Antibody Fv variants against a Bacteroidota polymer-forming cytoskeletal protein

A lone arginine, at the end of a strand, stood out in a site rich in aspartate and glutamate. The site spanned strands and loops of the target, a polymer-forming cytoskeletal protein from Bacteroidota.

Target: MFNKQTPDNNQMKVQQTNSSTPNSNAVNIIGQGTSIQGEIVCDGDIRIDGMVKGTVTSKAKIVIGVTGSVDGDIICDNADISGKIFGTVEVDELLFLKSSAYIEGNITTGKFVVETGAKFNGSCRMGVKEIKPGEKRDTQQELRKEAV

Starting Fv: VH: DVQLQESGPSLVKPSQTLSLTCSVTGDSRIIFSWSWIRKFPGNRLEYMGFVRRSGGTFYNPSLKSRISITRDTSKNQYYLDLNSVTTEDTATYYCANLPLTYWGQGTLVTVSA VL: DIVLTQSPATLSVTPGNSVSLSCRASQSVSRQLHWYQQKSHESPRLLIKYADNLMSGIPSRFSGSGSGTDFTLSINSVETEDFGMYFCQQAWDVLTTFGGGTKLEIK

Backbone model:
Amino acid sequence: MFNKQTPDNNQMKVQQTNSSTPNSNAVNIIGQGTSIQGEIVCDGDIRIDGMVKGTVTSKAKIVIGVTGSVDGDIICDNADISGKIFGTVEVDELLFLKSSAYIEGNITTGKFVVETGAKFNGSCRMGVKEIKPGEKRDTQQELRKEAV
Amino acid sequence: DVQLQESGPSLVKPSQTLSLTCSVTGDSRIIFSWSWIRKFPGNRLEYMGFVRRSGGTFYNPSLKSRISITRDTSKNQYYLDLNSVTTEDTATYYCANLPLTYWGQGTLVTVSA
Amino acid sequence: DIVLTQSPATLSVTPGNSVSLSCRASQSVSRQLHWYQQKSHESPRLLIKYADNLMSGIPSRFSGSGSGTDFTLSINSVETEDFGMYFCQQAWDVLTTFGGGTKLEIK
Repeated sequence: MFNKQTPDNNQMKVQQTNSSTPNSNAVNIIGQGTSIQGEIVCDGDIRIDGMVKGTVTSKAKIVIGVTGSVDGDIICDNADISGKIFGTVEVDELLFLKSSAYIEGNITTGKFVVETGAKFNGSCRMGVKEIKPGEKRDTQQELRKEAV
Repeated sequence: DVQLQESGPSLVKPSQTLSLTCSVTGDSRIIFSWSWIRKFPGNRLEYMGFVRRSGGTFYNPSLKSRISITRDTSKNQYYLDLNSVTTEDTATYYCANLPLTYWGQGTLVTVSA
Repeated sequence: DIVLTQSPATLSVTPGNSVSLSCRASQSVSRQLHWYQQKSHESPRLLIKYADNLMSGIPSRFSGSGSGTDFTLSINSVETEDFGMYFCQQAWDVLTTFGGGTKLEIK
């Protein structure tokens, strides 16, 4: 039981999160030594410790372990990267680059967190979620890029 | 198995707004961002921009503030508005996913007085 | 903007012969270079992603190579169905760009 997040103070926050997010209990694992060429599409979380040449799409979280690599596209809601990606990373919410991560290519993400030691060579665009009336967000970066 | 299809007017007058719709059918789980691309006479392709499922956008700077890309995820429809068109905007317009793996059939839009 | 220059603009070939199409980028795009085929009245068809990854359903006579600034699409033993336009695309930058195309036509 690793779900330490005690939802005792979370009246319906878990439901609110889950109502818009796929169930993360469905876990797919591609072990070290496995090589896949093609397209992986899943609704739940997937961890990749092997090699994928192609596209990995998940409605939930993609985790690339330290031994994992993807030559191609990553498309998901959230991603934790400790391995290598050569290609395009499309993340709707949070992209987290751990200290051993290496990305070469194009990143589009909502939020971008980078640990010391992570390497990224390429371009990145942080998107801004749709702004609701009365909500303020920092859209300065996106507006400057659109004006170029 | 995903299909994208553009729809909208085939003729638009100068100074008007060009408005197109992209309808997505099939397994929409694999499309998180929607792009618009156009091909001019003479076979030049131009990437116009995208909208993400979350609503964030990117626009080609050459289109400046003339372009707007929006979405209605409940209808699986995605929209292009290009303001103040001129004859130079005559092109075949395509919708596609962000990585440009899946393309619509394209729709020719002529801008003419 | 990253400019992609394709050469030749037109390539006439007799079916059965092999050809190579060139795409050169104005700056390094690493391996972030894709190839498309477009026949008359059709949308672009993705042939090769990331310089050399052949897409499912594309005949093995197609292959790609290169990295950095110089890329090649090769067609071994051209068939009559292969005639049409070929475009390269860089995905290194958020603003993706395309080459001007190479028309492959029957000799």

HC and LC mark the binder's heavy and light chains, each numbered sequentially; residues without a chain label belong to the target. All structures and outcomes here were predicted rather than measured, and real binding may differ.

1. LC V94->G changed a CDR-L3 valine that rested against R125 and hydrogen-bonded through its backbone to S123. The result was a predicted gain, and this variant became the parent sequence. The glycine only grazed N106, S123 and R125, so contacts did not explain the improvement; a more flexible loop may have helped.

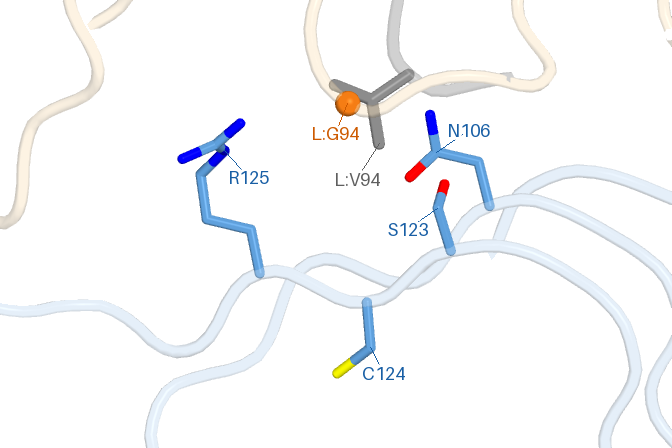
LC V94->G, with the old residue in gray, the new in orange, and target N106, S123, C124 and R125 in blue. In every panel, a dashed line is a polar contact in that particular model; the description keeps to bonds found in a majority of the models.

2. HC R53->K replaced a CDR-H2 arginine that formed salt bridges with D77 and D92. The prediction was about level, and the parent sequence stayed. Lysine bridged to D77 and lay against D92, while HC R52 lost its hydrogen bond to the V91 backbone. Keeping the positive charge was probably enough for these acidic loops.

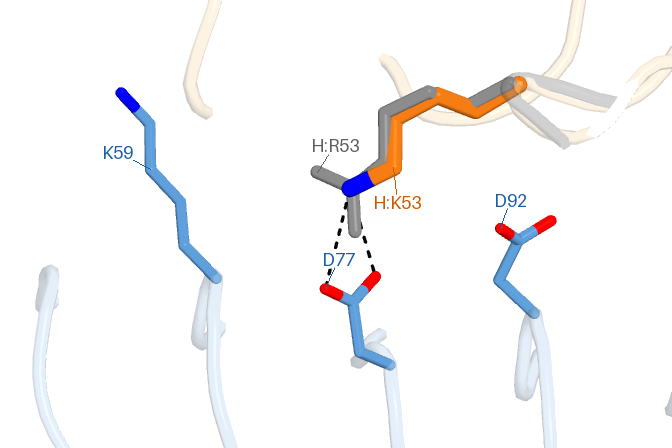
HC R53->K beside target K59, D77 and D92.

3. HC F58->W enlarged a CDR-H2 ring that leaned on R125. Neither gain nor loss was predicted, and the change was dropped. Tryptophan also met R125, suggesting that either aromatic suited the arginine. Elsewhere, new hydrogen bonds from HC T57 to V128 may have offset those lost at V91, E104 and N106.

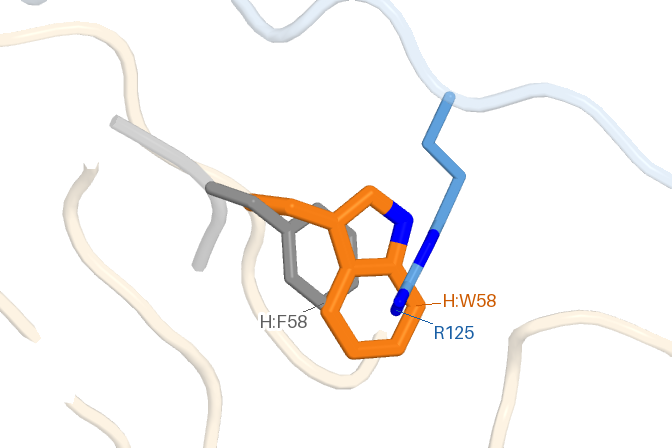
HC F58->W with target R125.

4. HC S54->R altered a CDR-H2 serine that, in the parent sequence, only brushed D92 and K129. The variant came out about even and was not kept. Arginine made salt bridges with D77, D92 and E93. The cost of desolvating and ordering a long charged side chain may have cancelled their benefit.

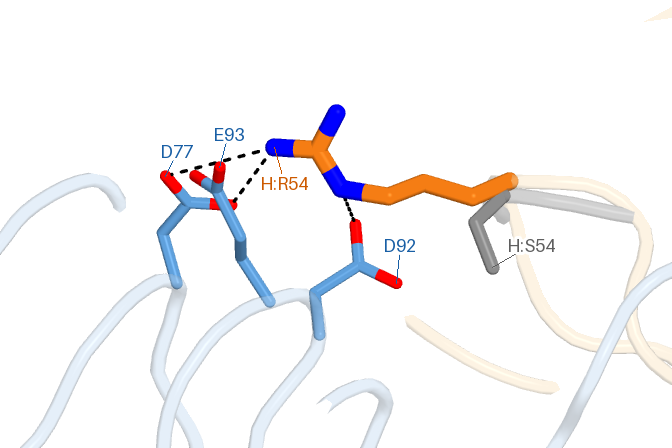
HC S54->R near target D77, D92 and E93, with the old binder laid onto the new pose.

5. LC S30->N exchanged a CDR-L1 serine that hydrogen-bonded to E104. A predicted loss followed, so serine stayed. Asparagine still bonded to E104, but nearby LC Q32 lost its hydrogen bond to that residue's backbone. The larger amide may have nudged the loop out of place.

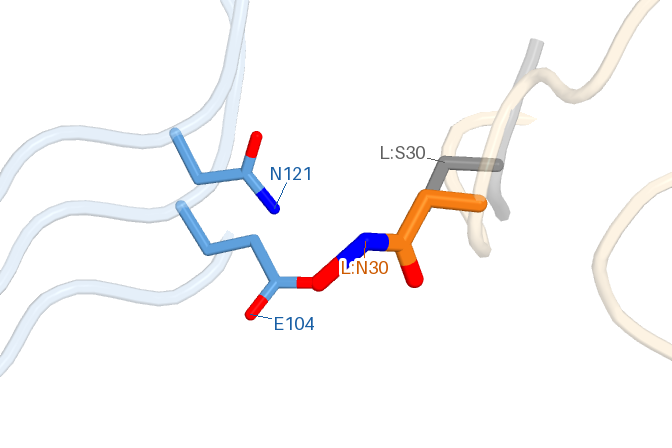
LC S30->N alongside target E104 and N121.

6. LC N53->Q lengthened a CDR-L2 amide that lay against K53 and hydrogen-bonded to it. The prediction hardly moved, and the parent sequence stood. Glutamine still touched K53 but bonded to D71 instead. This looked like an even trade, and added contacts elsewhere, at V128, T108 and G87, brought no evident benefit.

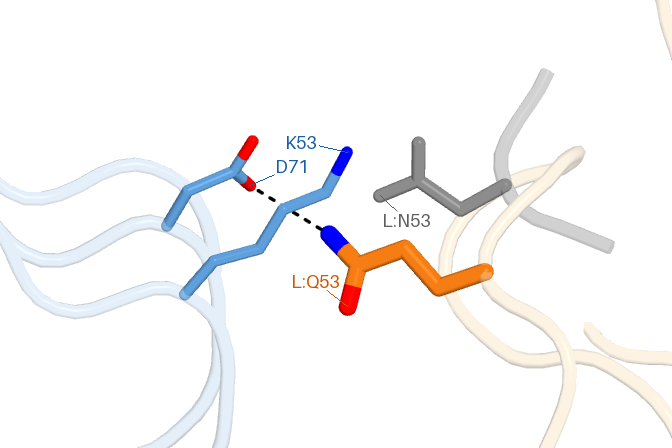
LC N53->Q with target K53 and D71.

7. LC R31->P replaced a CDR-L1 arginine salt-bridged to D71. The predicted loss was large, and the variant was discarded. The binder could no longer be placed on the target with confidence. Proline removed the charge and also restricted the backbone, and either could have been responsible.

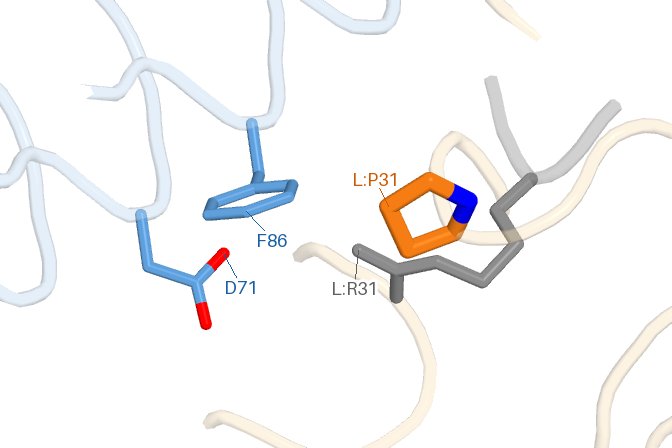
LC R31->P shown with target D71 and F86.

8. HC R53->I returned to the arginine that paired with D77 and D92. It gave a large predicted loss, and arginine was retained. Isoleucine found no lasting contact, and the pose shifted: HC S33 lost its hydrogen bonds to E90, which now paired with HC R52. Since lysine had been tolerated, the likely fault was placing an uncharged, branched hydrocarbon beside the aspartates.

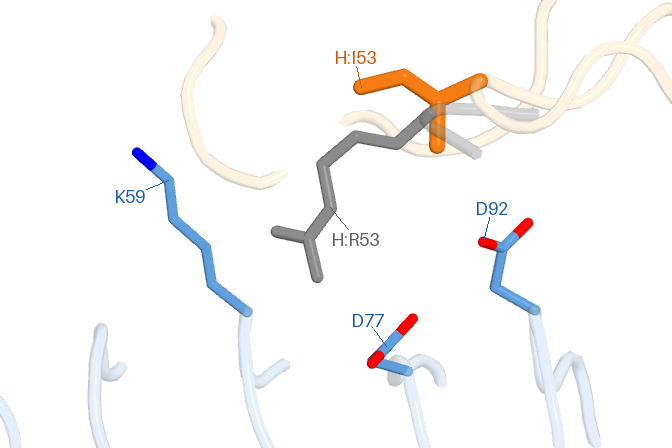
HC R53->I shown with target K59, D77 and D92.

9. HC T57->A trimmed a CDR-H2 threonine that sat against E130. This brought a predicted gain and joined LC V94->G in the parent sequence. Alanine scarcely reached E130, and the binder resettled. HC F58 met G127, LC D93 formed a salt bridge with R125, and LC G94 took over backbone bonding to N106 from LC A91 and LC D93, while HC L98 left E90. The smaller side chain may have allowed a better overall fit.

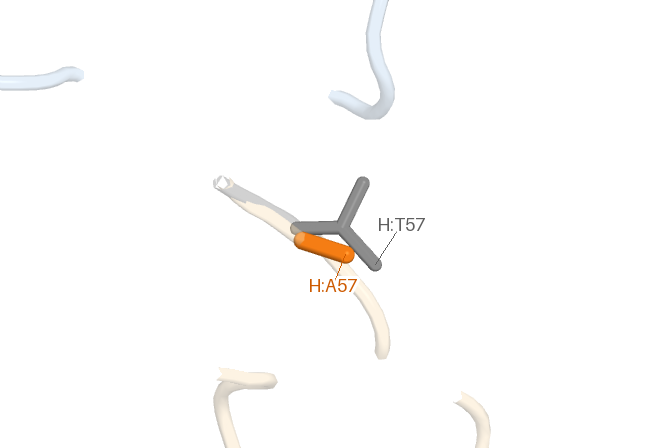
HC T57->A, with the old binder laid onto the new pose and no target residue close enough to draw.

10. HC I30->Y swapped a CDR-H1 isoleucine in contact with V41. The outcome was neutral, leaving the parent sequence in place. Tyrosine covered V41, T57 and K59 and hydrogen-bonded to D43. In the shifted pose, however, HC R29 lost its salt bridge with D43 and faced the like charge of K59, which probably offset the wider contact.

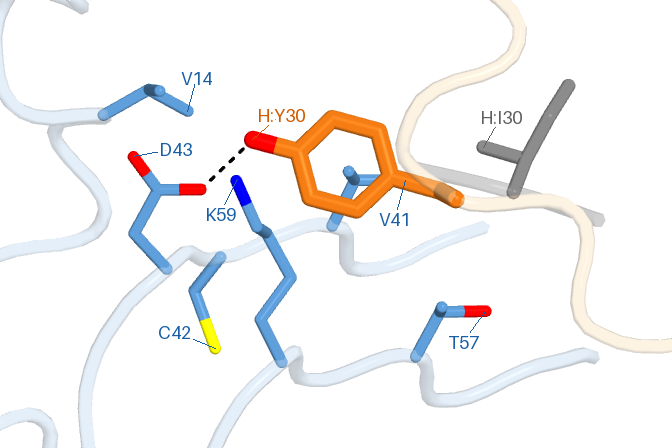
HC I30->Y among target V41, D43, T57 and K59.

11. HC R53->K was repeated in the newer parent sequence, where the arginine bridged only to D92. Again the prediction was essentially unchanged, and arginine stayed. Lysine paired with D77 and touched D92; as the pose moved, HC S54 gained hydrogen bonds to D92 and HC R52 left T109. Charge seemed to matter more than exact shape here.

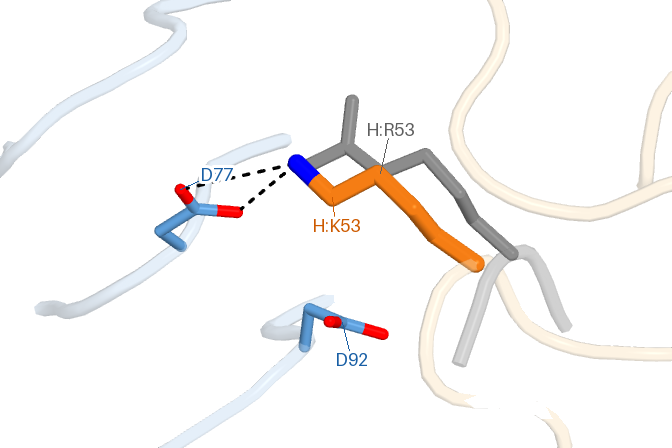
HC R53->K next to target D77 and D92.

12. LC L95->R changed a CDR-L3 leucine that lay along R125. The variant showed a predicted loss and was set aside. The new arginine sat close to R125, and the pose shifted, giving up contacts at T109, G127 and G87 while adding others, including backbone bonds from LC G94. Repulsion between the arginines was the likely cause.

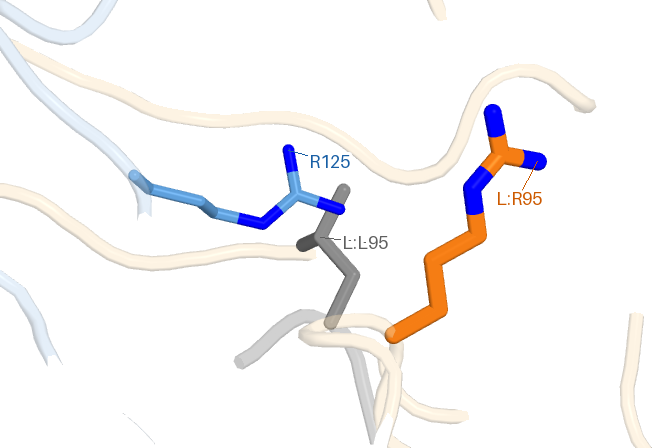
LC L95->R and target R125, with the old binder laid onto the new pose.

13. HC P99->L replaced a CDR-H3 proline that made only glancing contact with D73. A predicted gain carried it into the parent sequence. Leucine settled against D73, I75 and T88, plausibly covering strand surface that proline had left open. The pose also adjusted: HC R52 exchanged its hydrogen bond to the V91 backbone for one to that of M126, and HC S54 bonded to D92.

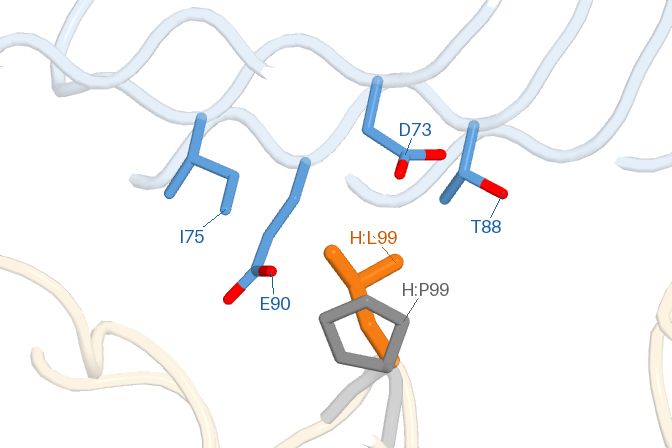
HC P99->L with target D73, I75, T88 and E90.

14. HC L99->D altered that same leucine, resting on D73, I75 and T88. This was a predicted loss, so leucine remained. Aspartate gave up the packing and put a negative charge near D73, and both effects probably contributed.

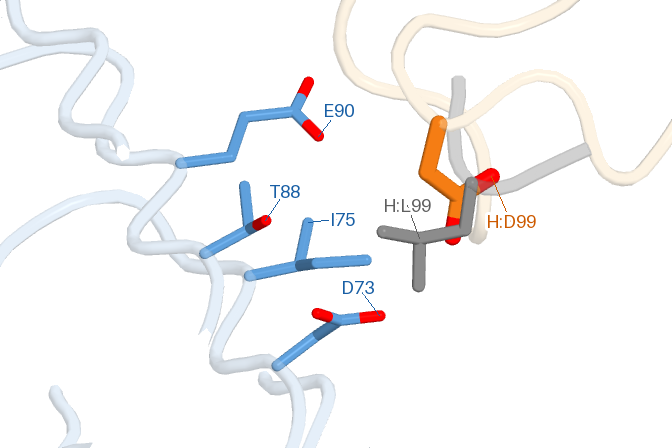
HC L99->D with target D73, I75, T88 and E90.

15. HC F32->V shrank a CDR-H1 side chain that pressed against I75 and C76. No appreciable difference was predicted, and the change was not adopted. Valine touched I75, E90 and D92, and HC R52 regained contact with D92. A smaller hydrophobic group that still reached I75 appeared sufficient.

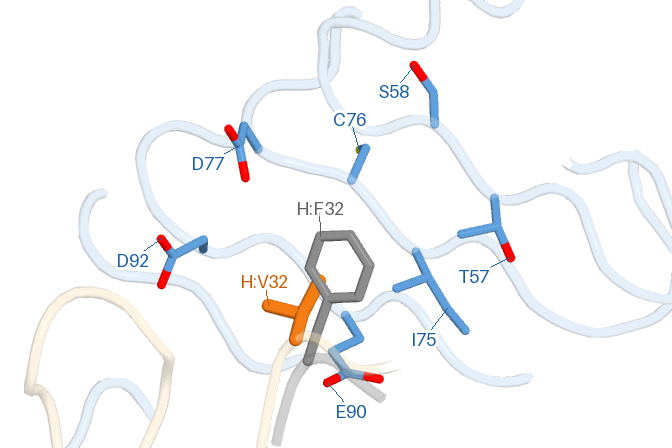
HC F32->V among target I75, C76, E90 and D92.

The best design overall came from variant 13 and carried LC V94->G / HC T57->A / HC P99->L. Together these gave a large predicted gain over the start, with a confidently modelled interface.

Final Fv: VH: DVQLQESGPSLVKPSQTLSLTCSVTGDSRIIFSWSWIRKFPGNRLEYMGFVRRSGGAFYNPSLKSRISITRDTSKNQYYLDLNSVTTEDTATYYCANLLLTYWGQGTLVTVSA VL: DIVLTQSPATLSVTPGNSVSLSCRASQSVSRQLHWYQQKSHESPRLLIKYADNLMSGIPSRFSGSGSGTDFTLSINSVETEDFGMYFCQQAWDGLTTFGGGTKLEIK

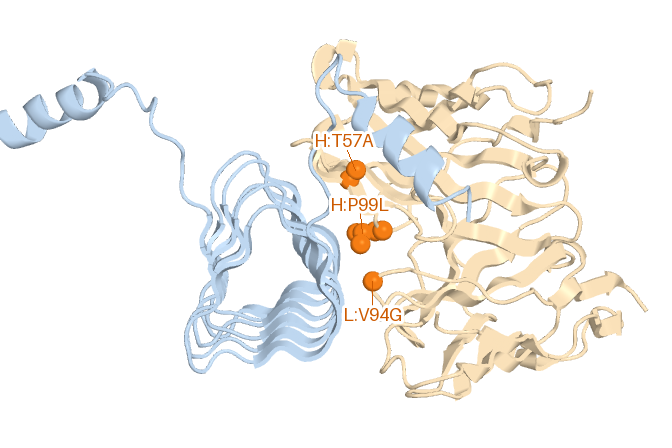
The whole final complex, with the target in pale blue, the binder in pale orange, and side chains that differ from the start as orange spheres.

The predictions favored a binder that covered the target's strands with nonpolar side chains and met its acids with positive or hydrogen-bonding groups. HC L99 and HC F32 shared I75, with leucine preferred at the former and valine also tolerated at the latter. HC I30 covered V41, and HC F58 met R125, where tryptophan served as well. Other parts of the interface were never varied: HC F50 at T108 and R125, LC Y50 at D73 and T88, LC W92 across E104, G105, N121 and G122, and HC S33 at E90. Also untested were the salt bridges from HC R29, HC R71 and LC K49 to D43, E130 and D73, respectively.

Small residues were favored at LC G94 and HC A57, both of which ended up hydrogen-bonding through their backbones, and at LC S30. HC R53 appeared to need its positive charge, although it was not among the final contacts. The changes to avoid, by these predictions, were isoleucine at that position, proline in place of LC R31, and like charges beside R125 or D73.